Antibody Fv mutants modelled against a Brochothrix DUF1033 family protein

A helical glutamate, held in the starting model between one arginine from each antibody chain, was the most distinctive residue of the site on the target, a DUF1033 family protein from Brochothrix. All structures and binding effects described here were predicted by a model, and none was measured.

Target sequence: MHWTVIETESFNEPWWFFEDWREDIISERQLATESLALTAYQSAFERLATTYPYHQVKEQQAAFWCEEEKSFCEECDDDLQVFHGLLLLKDGKSS

Starting Fv: VH: EVKLQESGAELVKPGASVKLSCKASGYTFTKAVMDWVKQRPGQGLEWIGNINPDNGKTNYNEKFKNKATLTVDTSSSTAYMQLSSLTSDDSAVYYCARAPDDDVETPTQYGRFWGQGTSVTVSS VL: DIVMTQSQKFMSTSVGDRVSITCKASQNVYDLLSWYQQKPGKSPKPLIYWASRRNTGVPDRFTGSRSGTDFTLTISNVQSEDLADYFCEQVGSGPRTFGAGTKLELK

Numbering is sequential along each chain. Antibody residues are marked heavy or light, and all others belong to the target. At the start, that glutamate, Glu46, formed salt bridges with heavy Arg112 and light Arg96. The heavy chain lay along the helix from Leu36 to Thr51 and reached Arg29, while the light chain covered Leu38, Tyr41, Phe45 and the strand bearing His55 and Val57. Each mutant was made from, and compared with, the best design so far, termed the parent sequence.

1. Heavy V33Y + heavy K57L + light V91P was far less likely to bind, by the model. Heavy Tyr33 rested on Arg47 as the valine had, and light Pro91 met Glu46. However, heavy Leu57 gave up the lysine's contact with Thr51, and heavy Asn50 lost its hydrogen bond and packing with Thr50. Loosening of CDR-H2 may have contributed, although no single replacement could be blamed.

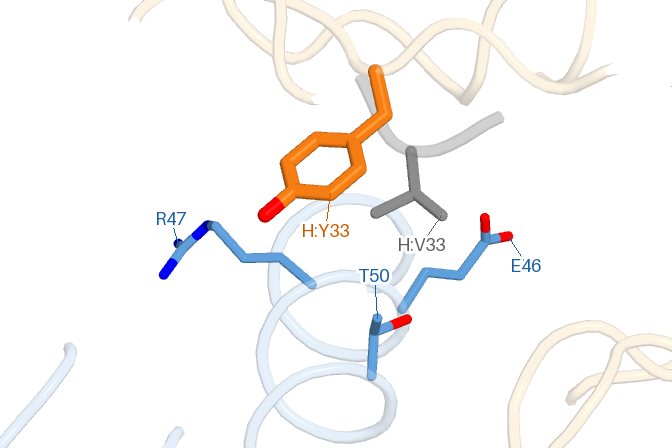
Heavy V33Y near Glu46, Arg47 and Thr50, with the old side chain gray, the new one orange and target residues blue, as in all close-ups. Throughout, dashed lines are the polar contacts of just the one model drawn; some don't hold up in repeat predictions, and the text doesn't count them.

2. With heavy N59Y + light Y30F, computed binding went down sharply. In the parent sequence, heavy Asn59 lay against Thr50 and light Tyr30 against Val57. The mutant could not be placed reliably on the target, so its contacts could not show whether the added bulk or the missing hydroxyl was responsible.

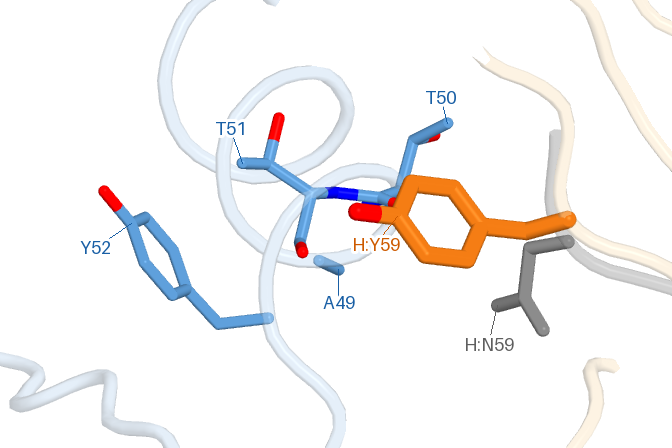
Heavy N59Y, superimposed on the earlier design's pose, with Ala49, Thr50, Thr51 and Tyr52.

3. Heavy N55R + heavy R112M + light L32R caused a large fall in computed binding. The Fv adopted a different pose, with heavy Met112 against Thr50 and its former salt bridge to Glu46 gone. Light Arg32 stayed on Phe45 and hydrogen-bonded to the Glu59 backbone, while heavy Arg55 found no stable partner. Removing a charged anchor at Glu46 was one plausible cause of the shift.

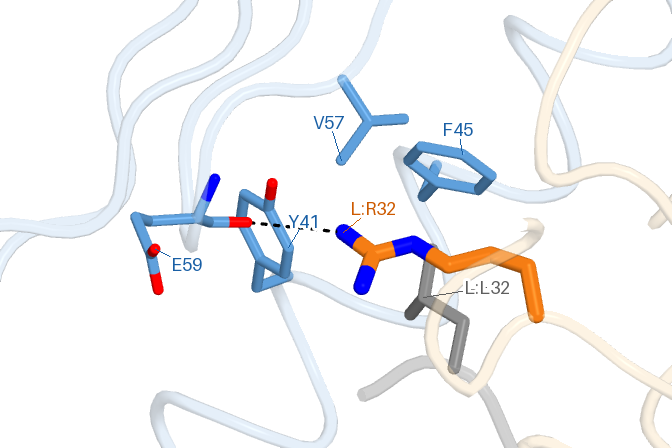
Light L32R with Tyr41, Phe45, Val57 and Glu59.

4. Heavy K31R + light Y30W was more likely to bind, by the model, and became the parent sequence. Where the tyrosine in CDR-L1 had touched only Val57, light Trp30 spread across Val57, Lys58 and Glu59 and hydrogen-bonded to the Val57 backbone. Heavy Arg31 came close to the like-charged Arg29, and heavy Lys57 left Thr51. Broader coverage of the strand therefore seemed the likelier source of the gain.

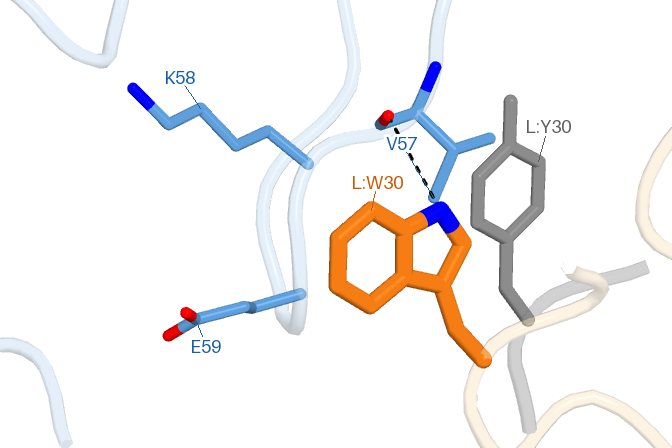
Light Y30W beside Val57, Lys58 and Glu59.

5. Computed binding dropped steeply for light Y49R + light W50R. Light Tyr49 had hydrogen-bonded to Ser35 and touched Leu38, while light Trp50 had lain against Leu38, Tyr41 and Gln60 and bonded to the Leu38 backbone. No dependable pose emerged for the mutant. Two flexible cations were probably poor substitutes for aromatic rings on this largely nonpolar patch.

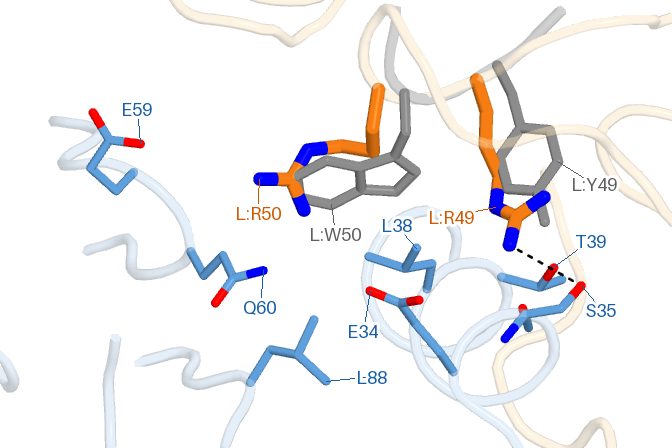
Light Y49R + light W50R, with target residues including Glu34, Ser35, Leu38 and Gln60.

6. The model rated heavy R31L + light L32Y much less likely to bind. Light Tyr32 kept the leucine's contacts with Phe45 and Val57 and added hydrogen bonds to Tyr41 and the Glu59 backbone. Heavy Leu31 made no lasting contact, heavy Asn50 and heavy Asn59 stopped packing against Thr50, and heavy Asp102 traded Thr39 for Ser43. The heavy-chain losses may have outweighed the new bonds, but did not clearly explain so large a fall.

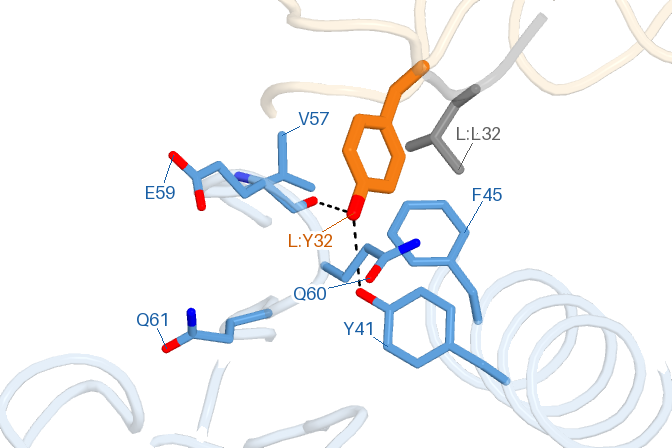
Light L32Y among Tyr41, Phe45, Val57 and Glu59.

7. Heavy N52F + heavy Y110Q left computed binding about level, and the parent sequence was kept. Heavy Phe52 pressed against Arg47 and Thr50, which the asparagine had only grazed, whereas heavy Gln110 largely lost the tyrosine's contact with Leu36. Aromatic packing gained in one loop may have offset that lost in another.

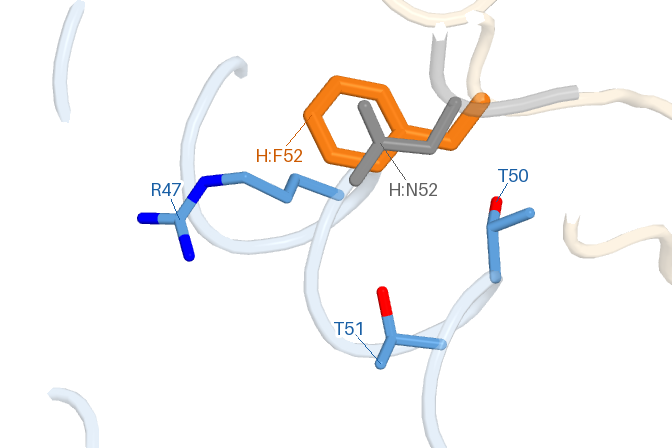
Heavy N52F next to Arg47, Thr50 and Thr51.

8. Computed binding went up with light W30Y + light R53F + light G92V, and all three were carried forward. The restored light Tyr30 kept every contact of the tryptophan, so that coverage did not require the larger ring. Light Phe53 exchanged a salt bridge with Glu34 for packing against it and remained on Leu38. Light Val92 preserved the backbone hydrogen bond to His55 and added a side chain against Val57. Extra nonpolar contact was a reasonable explanation.

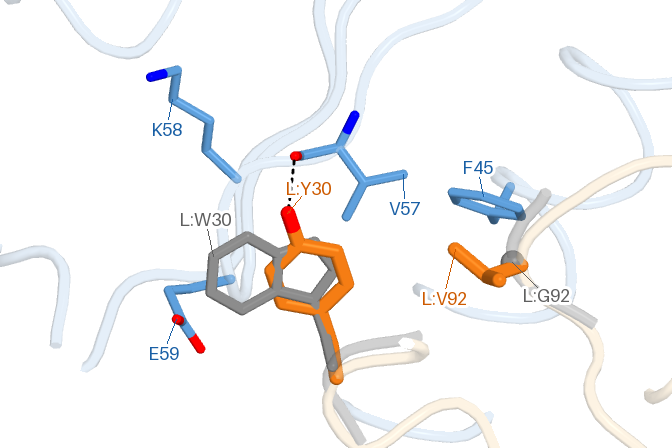
Light W30Y + light G92V with Phe45, Val57, Lys58 and Glu59.

9. Heavy D101Y + light R96M was less likely to bind, by the model. Heavy position 101 only skimmed Thr39 and Ser43 with either side chain. Light Met96, being uncharged, could not replace the arginine's salt bridge and scarcely reached Glu46. That loss was the most evident candidate, although heavy Tyr110 also slipped from Leu36 to Ser35 and light Tyr49 left Leu38.

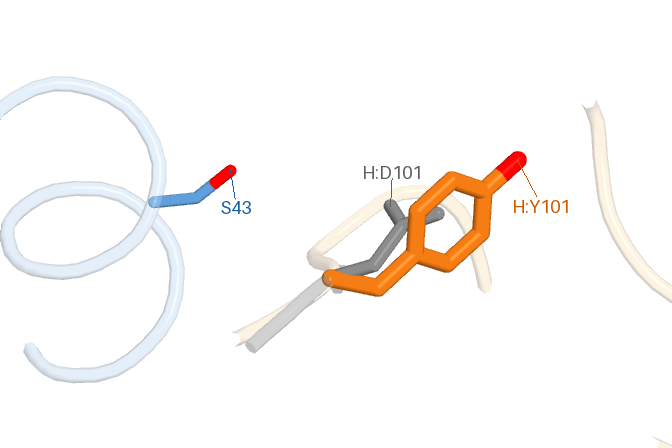
Heavy D101Y beside Ser43.

10. For heavy D102G + heavy R112Y, computed binding went down. Heavy Gly102 lost the aspartate's salt bridge to Arg29 and its packing against Thr39 and Ala40, but its backbone bonded to Arg29 and Ser43, and heavy Asp103 took over the bridge. Heavy Tyr112 offered Glu46 only a neutral hydrogen bond. Since the Arg29 pairing was rescued, the missing charge at Glu46 seemed the likelier cost.

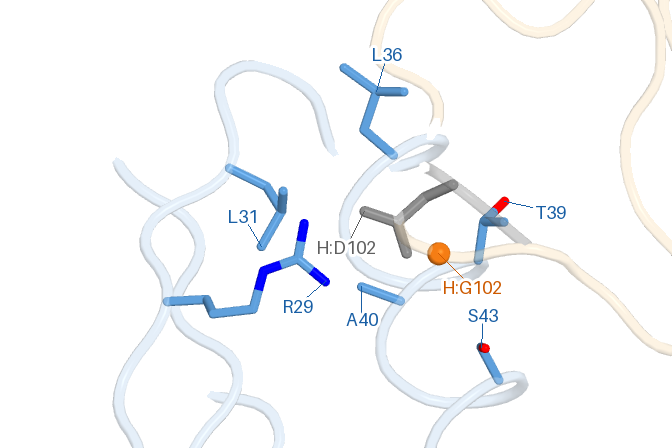
Heavy D102G, with target residues including Arg29, Thr39, Ala40 and Ser43.

11. Heavy T106E + light L32Y raised computed binding and became the parent sequence. Heavy position 106 had no persistent target contact before or after. Light Leu32 had touched only Phe45, whereas the tyrosine lay against Tyr41, Phe45 and Val57 and hydrogen-bonded to Tyr41 and the Glu59 backbone. Light Val91 also engaged Gln42. A ring with a polar tip appeared to suit this junction of helix and strand, though mutant 6 suggested that any benefit depended on the rest of the sequence.

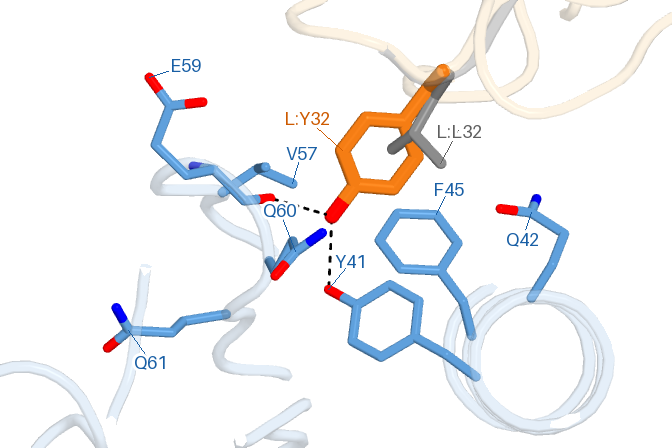
Light L32Y, with target residues including Tyr41, Gln42, Phe45, Val57 and Glu59.

12. The model found heavy I51L + heavy K57T about as likely to bind as the parent sequence, which was retained. Heavy position 51 remained at the margin of Thr50, and heavy Thr57 touched Thr51 as the lysine had. That contact apparently needed neither a long side chain nor a charge.

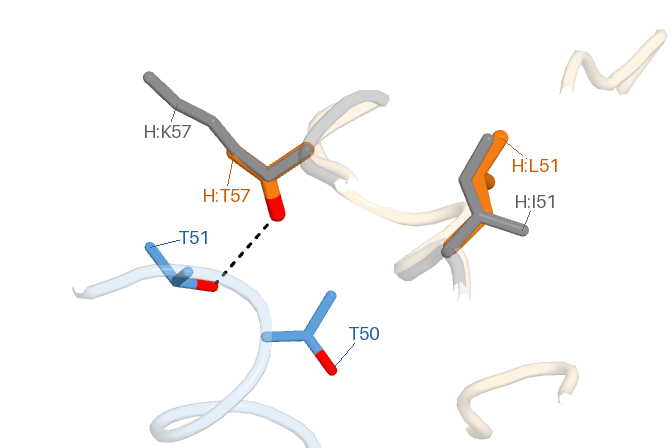
Heavy I51L + heavy K57T near Thr50 and Thr51.

13. Heavy D102P + light Y32L + light F53R lowered computed binding. Heavy Pro102 stayed against Thr39 and Ala40 but could not pair with Arg29. Light Leu32 kept only Phe45, losing both of the tyrosine's hydrogen bonds, while light Arg53 regained its salt bridge to Glu34. Heavy Asn52 and heavy Asn55 also lost hydrogen bonds to Thr51. The decline was consistent with a role for the light-chain aromatics, but did not isolate it.

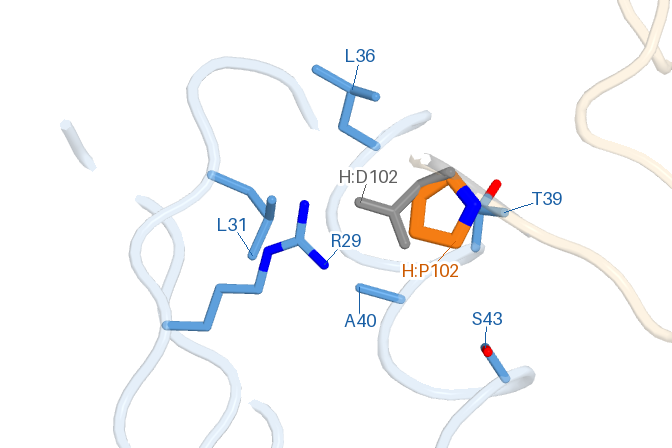
Heavy D102P, with target residues including Arg29, Leu36, Thr39 and Ala40.

14. Computed binding was essentially unchanged by heavy T58I + heavy D102S, and neither was kept. Heavy position 58 only brushed Thr50 in both forms. Heavy Ser102 retained Thr39 but lost Ala40 and the salt bridge to Arg29, suggesting that this bridge was dispensable and was not the main problem in mutants 10 and 13.

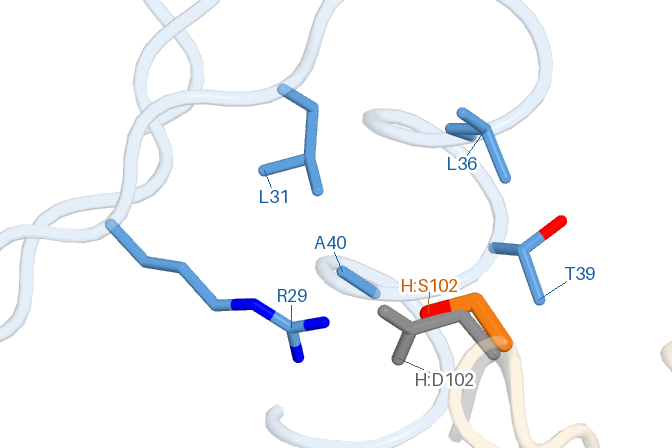
Heavy D102S with Arg29, Leu31, Leu36, Thr39 and Ala40.

15. Heavy I51V + light V91I made no appreciable difference to computed binding and was not adopted. Heavy Val51, like the isoleucine, hardly reached Thr50. Light Ile91 touched Glu46 as well as Gln42, but lacked the valine's backbone hydrogen bond to Gln42. These small changes may have cancelled out.

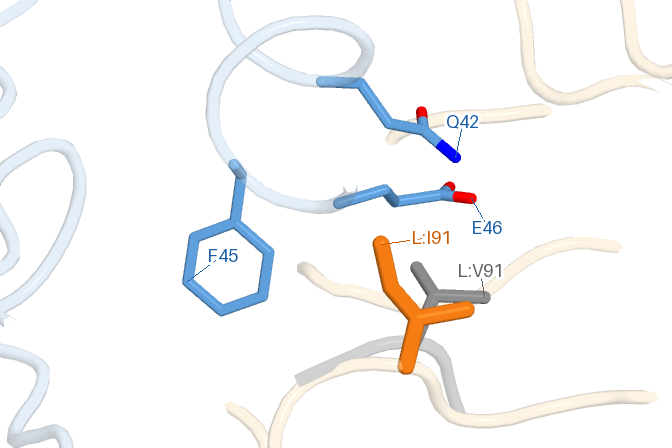
Light V91I beside Gln42, Phe45 and Glu46.

16. By the model, light Y30R + light V91K was less likely to bind. Light Arg30 kept the hydrogen bond to the Val57 backbone and formed a salt bridge with Glu59, as did light Arg66, but it no longer packed against Val57. Light Lys91 lost the valine's hold on Gln42, and light Tyr32 lost its bond to the Glu59 backbone. The new charge pairs apparently did not repay the loss of close fit.

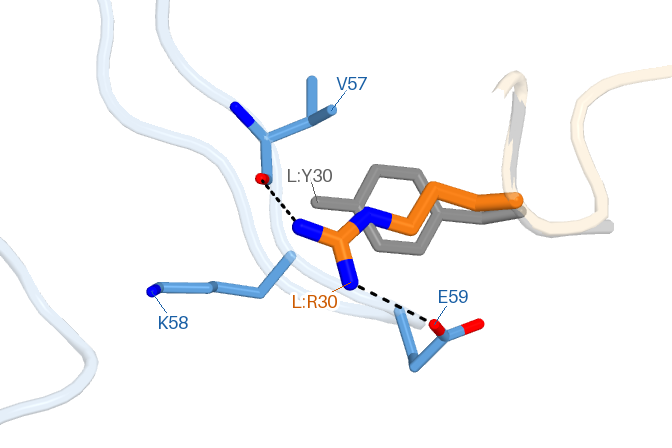
Light Y30R alongside Val57, Lys58 and Glu59.

17. With heavy Y110F + light S93Y, computed binding held steady, and the parent sequence stood. Heavy Phe110 kept Leu36 and added Thr39, suggesting that the hydroxyl was unnecessary. Light Tyr93 lay against His55 and Val57, where the serine had merely grazed His55. Losses elsewhere, including the bond from light Tyr49 to the Ser35 backbone, may have balanced these gains.

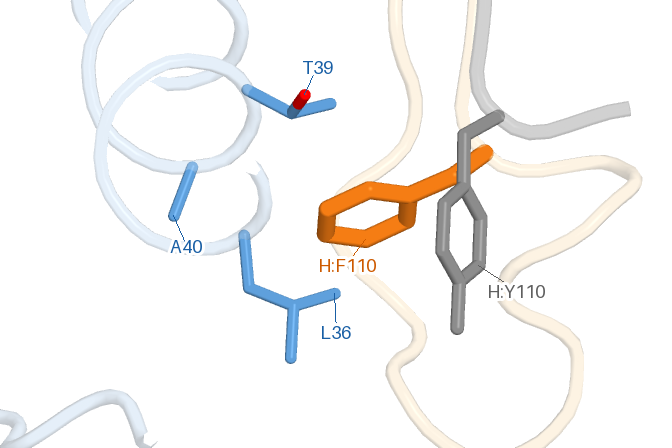
Heavy Y110F with Leu36, Thr39 and Ala40.

The best design overall was mutant 11, which differed from the start by heavy K31R + heavy T106E + light L32Y + light R53F + light G92V. By the model, it was far more likely to bind than the starting Fv, and its interface was predicted with confidence.

Final Fv: VH: EVKLQESGAELVKPGASVKLSCKASGYTFTRAVMDWVKQRPGQGLEWIGNINPDNGKTNYNEKFKNKATLTVDTSSSTAYMQLSSLTSDDSAVYYCARAPDDDVEEPTQYGRFWGQGTSVTVSS VL: DIVMTQSQKFMSTSVGDRVSITCKASQNVYDYLSWYQQKPGKSPKPLIYWASFRNTGVPDRFTGSRSGTDFTLTISNVQSEDLADYFCEQVVSGPRTFGAGTKLELK

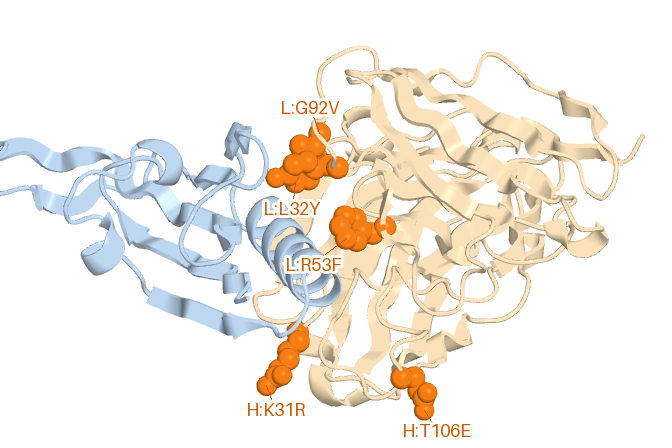
The whole final complex, with the target pale blue, the Fv pale orange and side chains that differ from the start as orange spheres.

Because every mutant combined replacements, preferences at single positions remained inferences. The predictions favored arginines at heavy 112 and light 96, both paired with Glu46. They also favored an aromatic light-chain surface: tyrosine or tryptophan at light 30 along Val57 to Glu59, tyrosine at light 32 against Tyr41 and Phe45 in a compatible background, and light Tyr49, light Trp50 and light Phe53 along the helix from Glu34 to Tyr41. Compact aliphatic residues suited light 91 and light 92, near Gln42 and Val57. In the best model, asparagines at heavy 50, 52 and 55 supplied hydrogen bonds to Thr50 and Thr51, while heavy 52, 57, 102 and 110 each tolerated at least one alternative.

The predictions disfavored mutants that removed either arginine at Glu46, those that lost the packing of heavy Asn50 against Thr50, and those that put arginine or lysine in place of the light chain's aromatic and aliphatic contacts, even when a new salt bridge formed. The favored binder kept positive charge at Glu46 and met the neighboring helix and strand with closely fitted rings and hydrogen bonds to the target backbone.